# Design review of a nanobody against a predicted heme/steroid binding protein

Target, a predicted heme/steroid binding protein from Sphingobacterium psychroaquaticum: MEHDCPTYTKSQLALRNGQDKPEIWVCYKGLIYDVSLSRLWRNGKHYEHWAGQDLTDELADAPHADHVFAKFTVIGKLA

Starting nanobody: EVQLQASGGGLVQAGGSLRLSCAASGSIDGIYFLAWYRQSPGKERELVAKSFGRRTHYADSVKGRFTISNDAAKNTVDLQMNSLKPEDTAVYYCNAANPFIIDPDDPNAEVWGQGTQVTVSS

Predicted structure:
């Protein structure tokens, strides 16, 4: 049930990169997750190239990717 | 638990090539952001190359000359360095980071290999 999950555009997602806006979100398989709790995203590491992005294709061959995102809060859906 | 061991450094003439290798204990594929950094004396450590999944990124100073790759069967992340210049002289460090680990004190959140010296002579 996802009736209280808002929909965001790709441009709105891209702003949540920890630089333009303080939030750090990523999209995986149509769902947007808040990954801000991970220290590696917040501390100015070069991983910001992937913050605010849809990572579905980059994770296509990754084992356990579905499982990894289960621990993060779902923010909404990608439009 | 992931541990990294870097090797392959050495002395090489300008225009030459070297291949650095970083052996991992445990799995380094899929979820880890993989990188090589370097540090010259008196300078801050700088990113050389990084990869995540199928995507790679290179510092402008090495683009077209260096190639990062991983081999899950050998549990390695390698840096092929071609057309080496004296300004590439540095200690090179491999790095693996799992940005989906929340606990900042988890020893597997970010792992560094020990450095391997690359010296490029004229």
């Amino acid at each position: 049930m996802e009736h209280d999950c808002p929909t965001y555009t790709k441009s709105q997602l891209a702003l949540r990169n920890g630089q333009d806006k303080p939030e750090i979100w990523v999209c995986y398989k149509g769902l947007i997750y808040d990954v801000s709790l991970s220290r590696l995203w917040r501390n100015g590491k070069h991983y910001e190239h992937w913050a605010g992005q849809d990572l579905t294709d980059e994770l296509a061959d990754a084992p356990h990717a579905d499982h990894v995102f289960a621990k993060f809060t779902v923010i909404g859906k990608l439009a | 638990e992931v541990q990294l061991q870097a090797s392959g450094g050495g002395l090489v003439q300008a225009g030459g090539s070297l291949r650095l290798s970083c052996a991992a204990s445990g799995s380094i594929d899929g979820i880890y952001f993989l990188a090589w950094y370097r540090q010259s004396p008196g300078k801050e450590r700088e990113l050389v190359a990084k990869s995540f999944g199928r995507r790679t990124h290179y510092a402008d100073s090495v683009k077209g000359r260096f190639t990062i790759s991983n081999d899950a069967a050998k549990n390695t992340v390698d840096l092929q360095m071609n057309s080496l210049k004296p300004e590439d002289t540095a200690v090179y460090y491999c790095n693996a980071a799992n940005p989906f680990i929340i606990d900042p004190d988890d020893p597997n959140a970010e792992v560094w290999g020990q450095g391997t010296q690359v010296t490029v002579s004229s």

The site centred on an aromatic surface formed by target Trp41, Tyr47, Trp50, Phe69 and Phe72, with charged residues such as Arg39 and Glu58 nearby. The binder met it with Phe33 in CDR1, Phe52 and Arg55 in CDR2, and Pro99, Phe100 and Ile102 in CDR3.

All structures, gains, losses and ties described here were computed rather than measured. Each mutant was made from the reference, meaning the best design so far, and compared with it. Numbering is sequential along each chain and follows no antibody scheme.

## P104E

When P104E was assessed, the binder was predicted to perform like the reference. In CDR3, Glu104 kept proline's contact with target Arg39 and added a salt bridge to Arg42. The cost of taking charges out of water may have cancelled the benefit, and the swap was not kept.

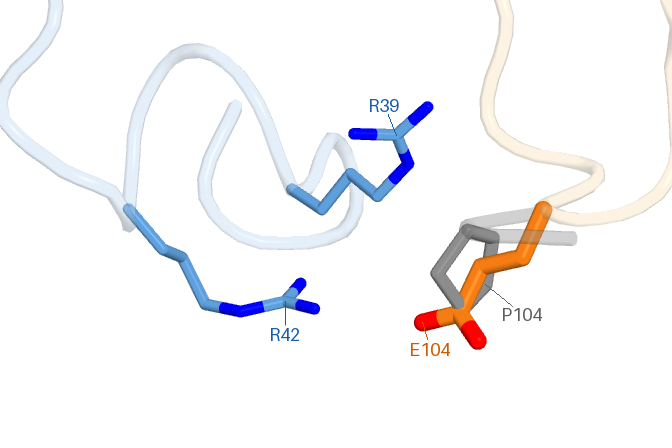
P104E beside target Arg39 and Arg42, with the old side chain gray, the new one orange and target residues blue. Only one of the repeated predictions is pictured each time, with dashes for its possible hydrogen bonds; only those that persist from model to model count as bonds in the text.

## I31Q, P99R and I101P

Binding was modelled for I31Q, P99R and I101P together, and the result was a loss relative to the reference. Binder Pro99 had rested on target Trp41 and made backbone hydrogen bonds to Ser38 and Trp41. Binder Ile101 had only grazed Ser38, and Ile31 in CDR1 had no steady partner. The mutant could not be placed reliably. Arginine may have suited the aromatic surface poorly, but that swap was not isolated.

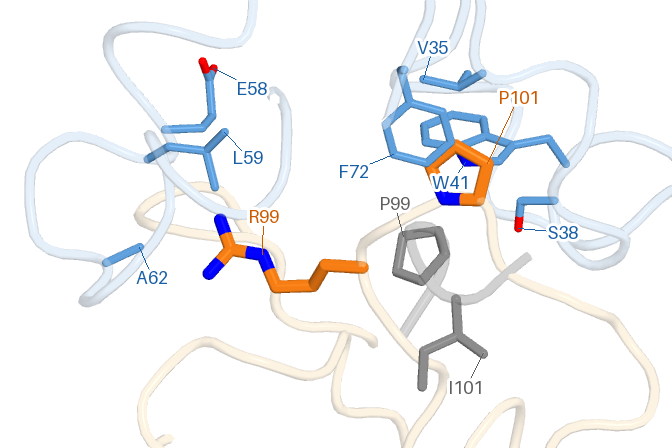
P99R and I101P laid onto the earlier pose, near target Ser38, Trp41 and Phe72.

## D29I

Set against the reference, the D29I mutant was computed to be an equivalent binder. This CDR1 position traded a faint contact with target Pro63 for faint ones with Asp61 and Ala62, while binder Ile31 gained contact with Ala62. Position 29 seemed too peripheral for added hydrophobicity to matter, and the starting design stayed.

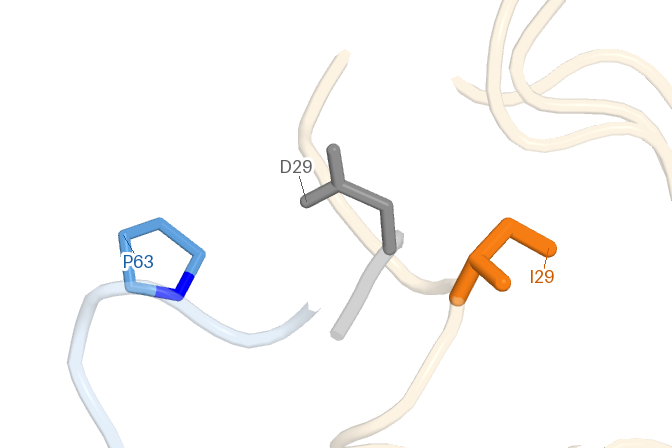
D29I near target Pro63.

## F33S, H57L and I102T

With F33S, H57L and I102T, the binder was expected to hold the target more strongly. Binder Phe33 had touched target Trp41, Tyr47 and Trp50, whereas Ser33 kept only Tyr47 and hydrogen-bonded to it. In CDR2, Leu57 retained target His49 and added Trp50. In CDR3, Thr102 retained target Leu37 and Phe72 and added Ser38 and Lys71.

Binder Phe52 also gained target Tyr47, while binder Lys50 lost His49. Smaller side chains may have let the loops settle differently, though no single swap could be credited. This mutant became the reference.

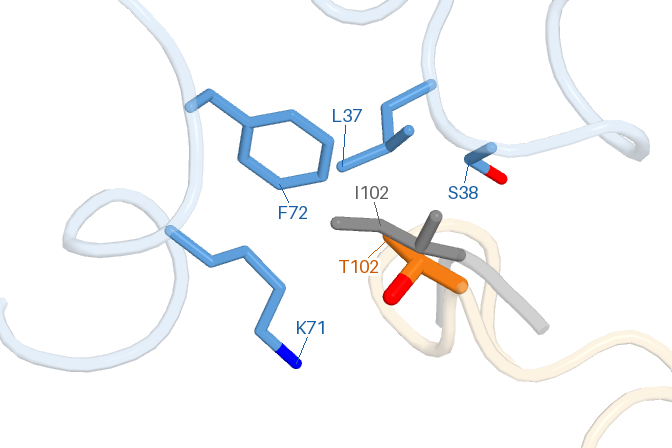
I102T among target Leu37, Ser38, Lys71 and Phe72.

## P104E on the updated reference

On this background, P104E was classed as affinity-preserving in the predictions. Proline had only brushed target Arg39, while glutamate lay against it and again paired with Arg42. The salt bridge still brought no clear gain, so the reference stood.

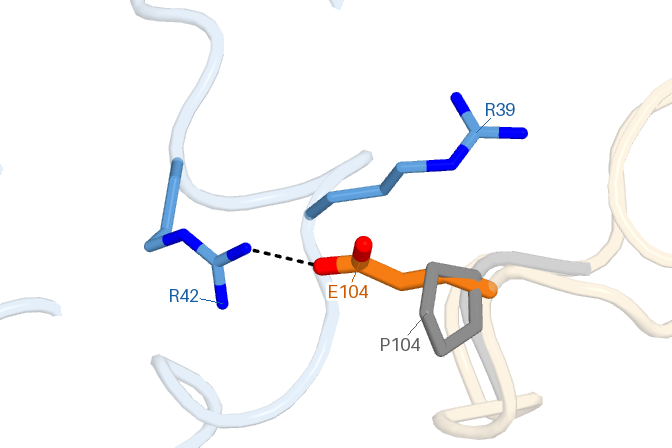
P104E with target Arg39 and Arg42.

## I31V, R54S and E110R

Making I31V, R54S and E110R left the reference by far the better predicted binder. Binder Ile31 had lain against target Ala62, His64, Ala65 and Val68. Arg54 in CDR2 had formed a salt bridge with target Asp61, and Glu110 in CDR3 had hydrogen-bonded to target His46. No dependable pose emerged. Removing one charge and reversing another plausibly broke those polar links, although the shorter valine could also have contributed.

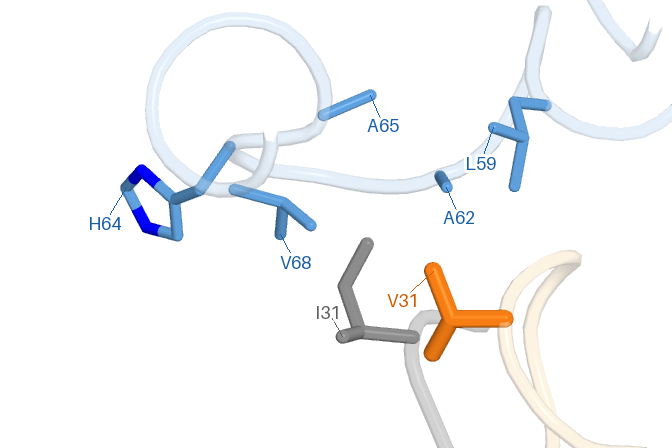
I31V facing target Ala62, His64, Ala65 and Val68.

## F52V, F100S and P104L

Assessed with F52V, F100S and P104L, the binder was predicted to fall far below the reference. Binder Phe52 had contacted target Tyr47, Trp50 and Leu59, and binder Phe100 had covered Trp41, Val68, Phe69 and Phe72. Binder Pro104 had hardly reached Arg39. The mutant's placement was uncertain, but stripping two rings from hydrophobic surfaces seemed the likeliest cause.

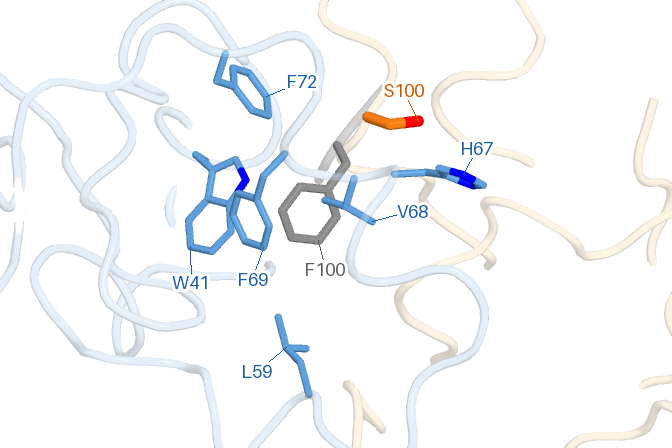
F100S near target Trp41, Val68, Phe69 and Phe72.

## P99M

For P99M alone, modelled binding showed a large loss relative to the reference. Binder Pro99 had nestled against target Trp41 and Tyr47 while its backbone bonded to Ser38 and Trp41. Methionine yielded no trustworthy pose, suggesting that a long, flexible chain could not replace the compact ring that restrained CDR3.

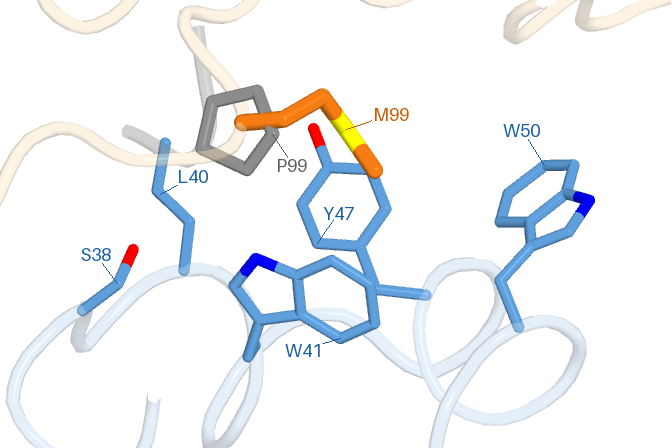
P99M near target Ser38, Trp41 and Tyr47.

## D29N, G30S and L57K

Compared with the reference, the mutant carrying D29N, G30S and L57K was a weaker predicted binder. In CDR1, Asn29 kept target Pro63, and Ser30 added a hydrogen bond to the Ala62 backbone. Binder Lys57 still met target His49 and Trp50, but binder Thr102 lost Lys71. Putting a charge in leucine's place or losing glycine's flexibility may have outweighed the new bond.

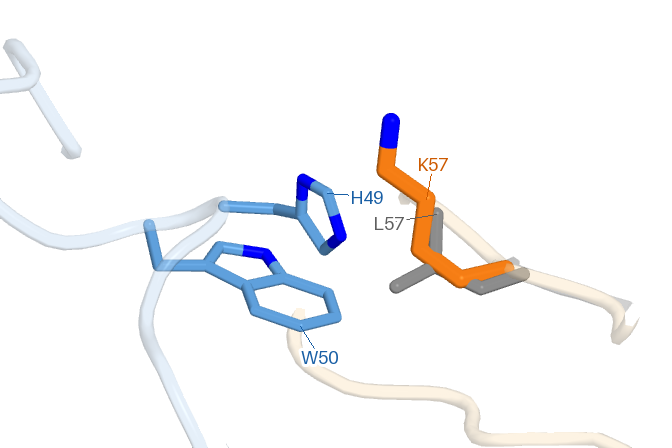
L57K against target His49 and Trp50.

## P99L

With P99L, the binder was expected to bind less strongly than the reference. Leu99 preserved proline's contacts and added target Leu40. Elsewhere, binder Lys50 exchanged its hydrogen bond to target His46 for simple packing, and binder Phe52 lost Tyr47. As with methionine, extra bulk and a freer backbone may have disturbed the wider fit.

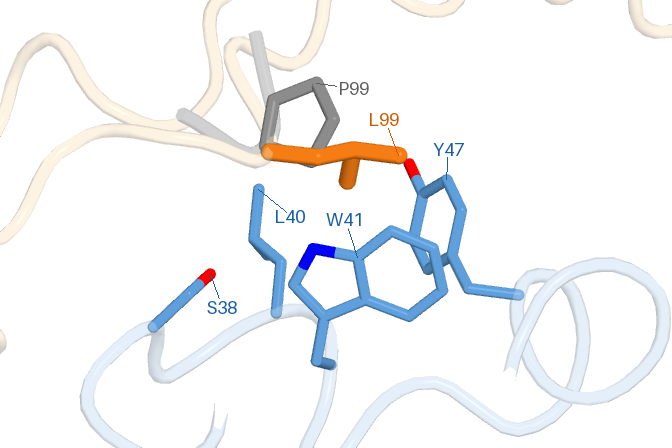
P99L with target Ser38, Leu40, Trp41 and Tyr47.

## I31E, Y32W, F100W and P104E

The predictions classed I31E, Y32W, F100W and P104E together as affinity-enhancing. Binder Trp100 kept phenylalanine's hydrophobic partners and reached target Leu59, though a backbone bond to Lys71 disappeared. Binder Glu31 retained target His64 and Val68, Trp32 lacked a steady partner just as tyrosine had, and Glu104 only skimmed target Lys71.

Binder Asp103 gained hydrogen bonds to the backbone of target Leu37 and Arg39. Broader aromatic coverage and a reseated CDR3 were plausible but unseparated causes. All four swaps entered the reference.

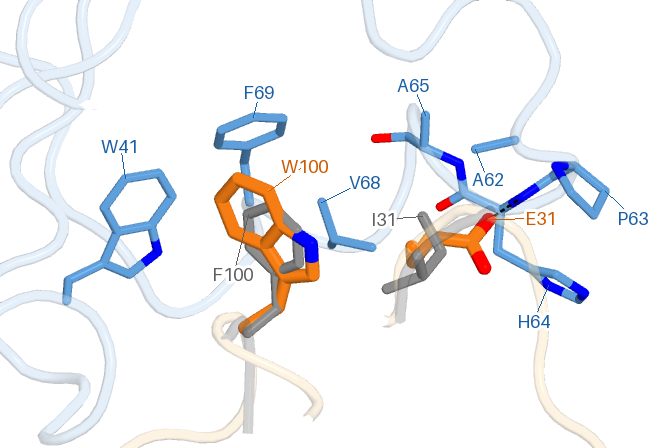
F100W and I31E near target Trp41, His64, Val68 and Phe69.

## G30S, E31D, W100F and P107E

Making G30S, E31D, W100F and P107E produced a predicted match for the reference. Binder Ser30 settled against target Ala62, the shorter Asp31 lost His64, and Phe100 lost Trp41 and Leu59. Position 107 in CDR3 had no steady contact before or after. Gains and losses may have offset each other, and the reference was unchanged.

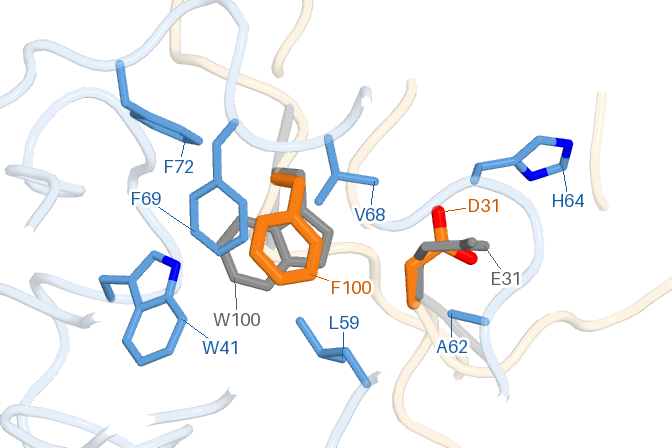
W100F and E31D near target Trp41, Leu59, His64 and Val68.

## P107E

Assessed with P107E alone, the binder was predicted to outperform the reference. Neither residue touched the target steadily, and binder Phe52 lost target Trp41, so the contacts did not explain the gain. Altered loop flexibility or longer-range attraction to the target's basic residues was possible. The swap was carried forward, and its effect suggested that the previous mutant's other swaps had together carried a cost.

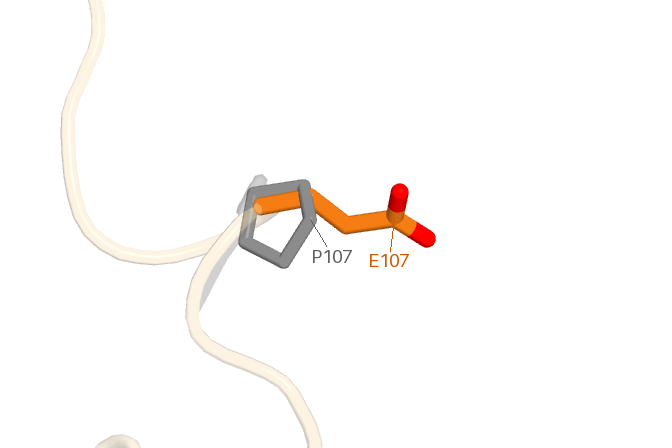
P107E, with no target residue close enough to be drawn.

## S33E, F52Y, G53T and R55K

Computed binding for S33E, F52Y, G53T and R55K showed a large loss against the reference. Binder Ser33 had hydrogen-bonded to target Tyr47, Phe52 had leaned on Tyr47 and Trp50, and Gly53 had just reached Glu58. Binder Arg55 had linked target His49, Gln53 and Glu58 through polar bonds. The mutant could not be positioned with confidence. Larger residues may have crowded the site, and lysine may have failed to reproduce arginine's network.

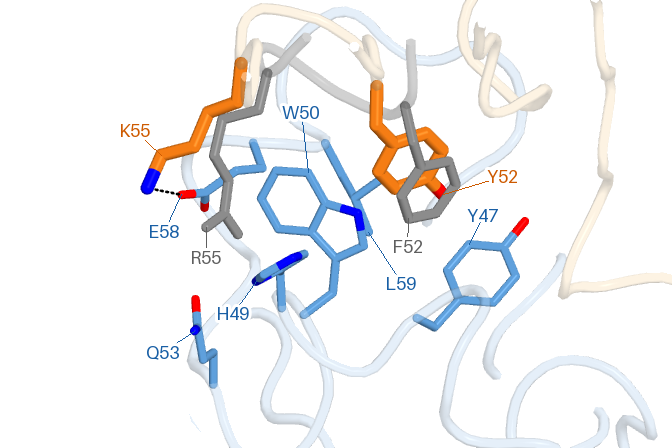
R55K and F52Y near target Tyr47, Trp50, Gln53 and Glu58.

## F52V, W100V and T102V

Set against the reference, the mutant with F52V, W100V and T102V was a far weaker predicted binder. Valines replaced both binder rings that covered the aromatic surface, along with Thr102, which had met target Leu37, Lys71 and Phe72. No reliable pose resulted. As before, shrinking positions 52 and 100 together probably removed too much packing.

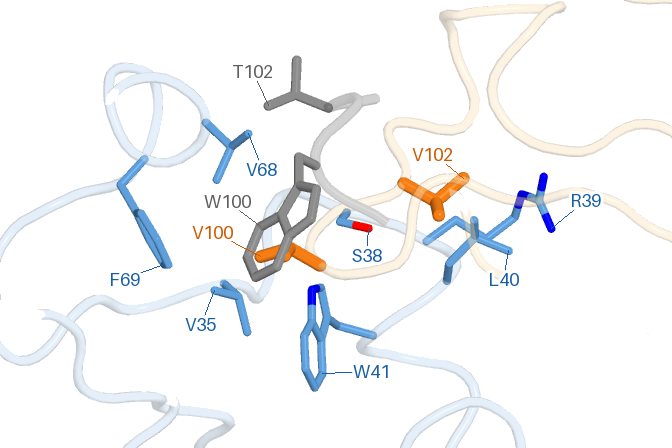
W100V and T102V laid onto the earlier pose, near target Ser38, Trp41, Val68 and Phe69.

## E110N

With E110N, the binder was expected to bind far less strongly than the reference. Binder Glu110 had by now formed a salt bridge with target Arg39, whereas neutral Asn110 merely rested against Leu40. Binder Phe52 regained target Trp41 without rescuing the mutant. This single swap pointed to a need for negative charge here, consistent with the earlier mutant containing E110R.

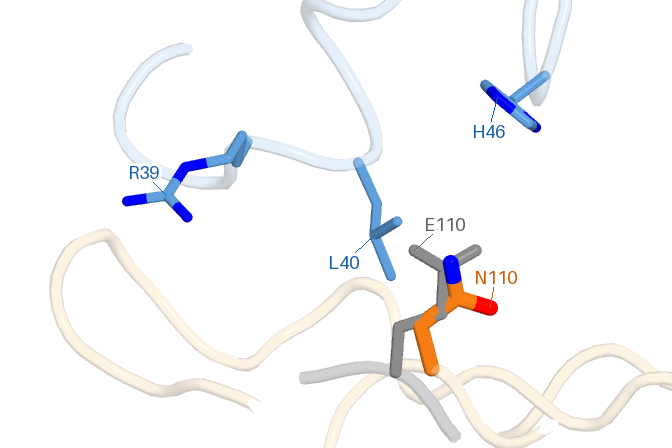
E110N near target Arg39, Leu40 and His46.

## The final design and what the target wants

The best design carried I31E, Y32W, F33S, H57L, F100W, I102T, P104E and P107E. It was predicted to bind far better than the start, and its interface was modelled with confidence.

Final sequence: EVQLQASGGGLVQAGGSLRLSCAASGSIDGEWSLAWYRQSPGKERELVAKSFGRRTLYADSVKGRFTISNDAAKNTVDLQMNSLKPEDTAVYYCNAANPWITDEDDENAEVWGQGTQVTVSS

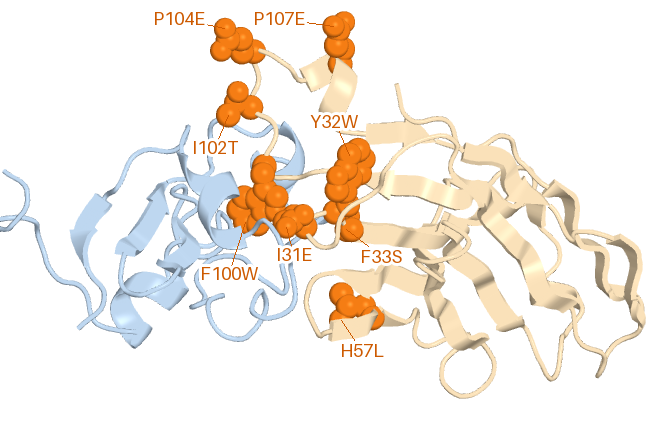
The final complex, with the target pale blue, the binder pale orange and side chains that differ from the start as orange spheres.

The predictions favored aromatic anchors on the binder: Phe52 against target Tyr47 and Trp50, and tryptophan or phenylalanine at 100 against the patch around target Val68, Phe69 and Phe72. They favored proline at 99 over every replacement tried. Ser33, Leu57 and Thr102 were supported as a group.

Around this core, they favored complementary charges. Binder Arg54 and Arg55 paired with target Asp61 and Glu58, while an acidic CDR3 faced target Arg39, Arg42 and Lys71. Single swaps supported glutamate at 110 and, without direct contact, at 107, whereas positions 29 and 104 were tolerant of the single swaps tried. The predictions argued against shrinking both aromatic anchors, replacing Pro99, removing the charge at 110, or enlarging positions 33, 52 and 53 while giving up Arg55.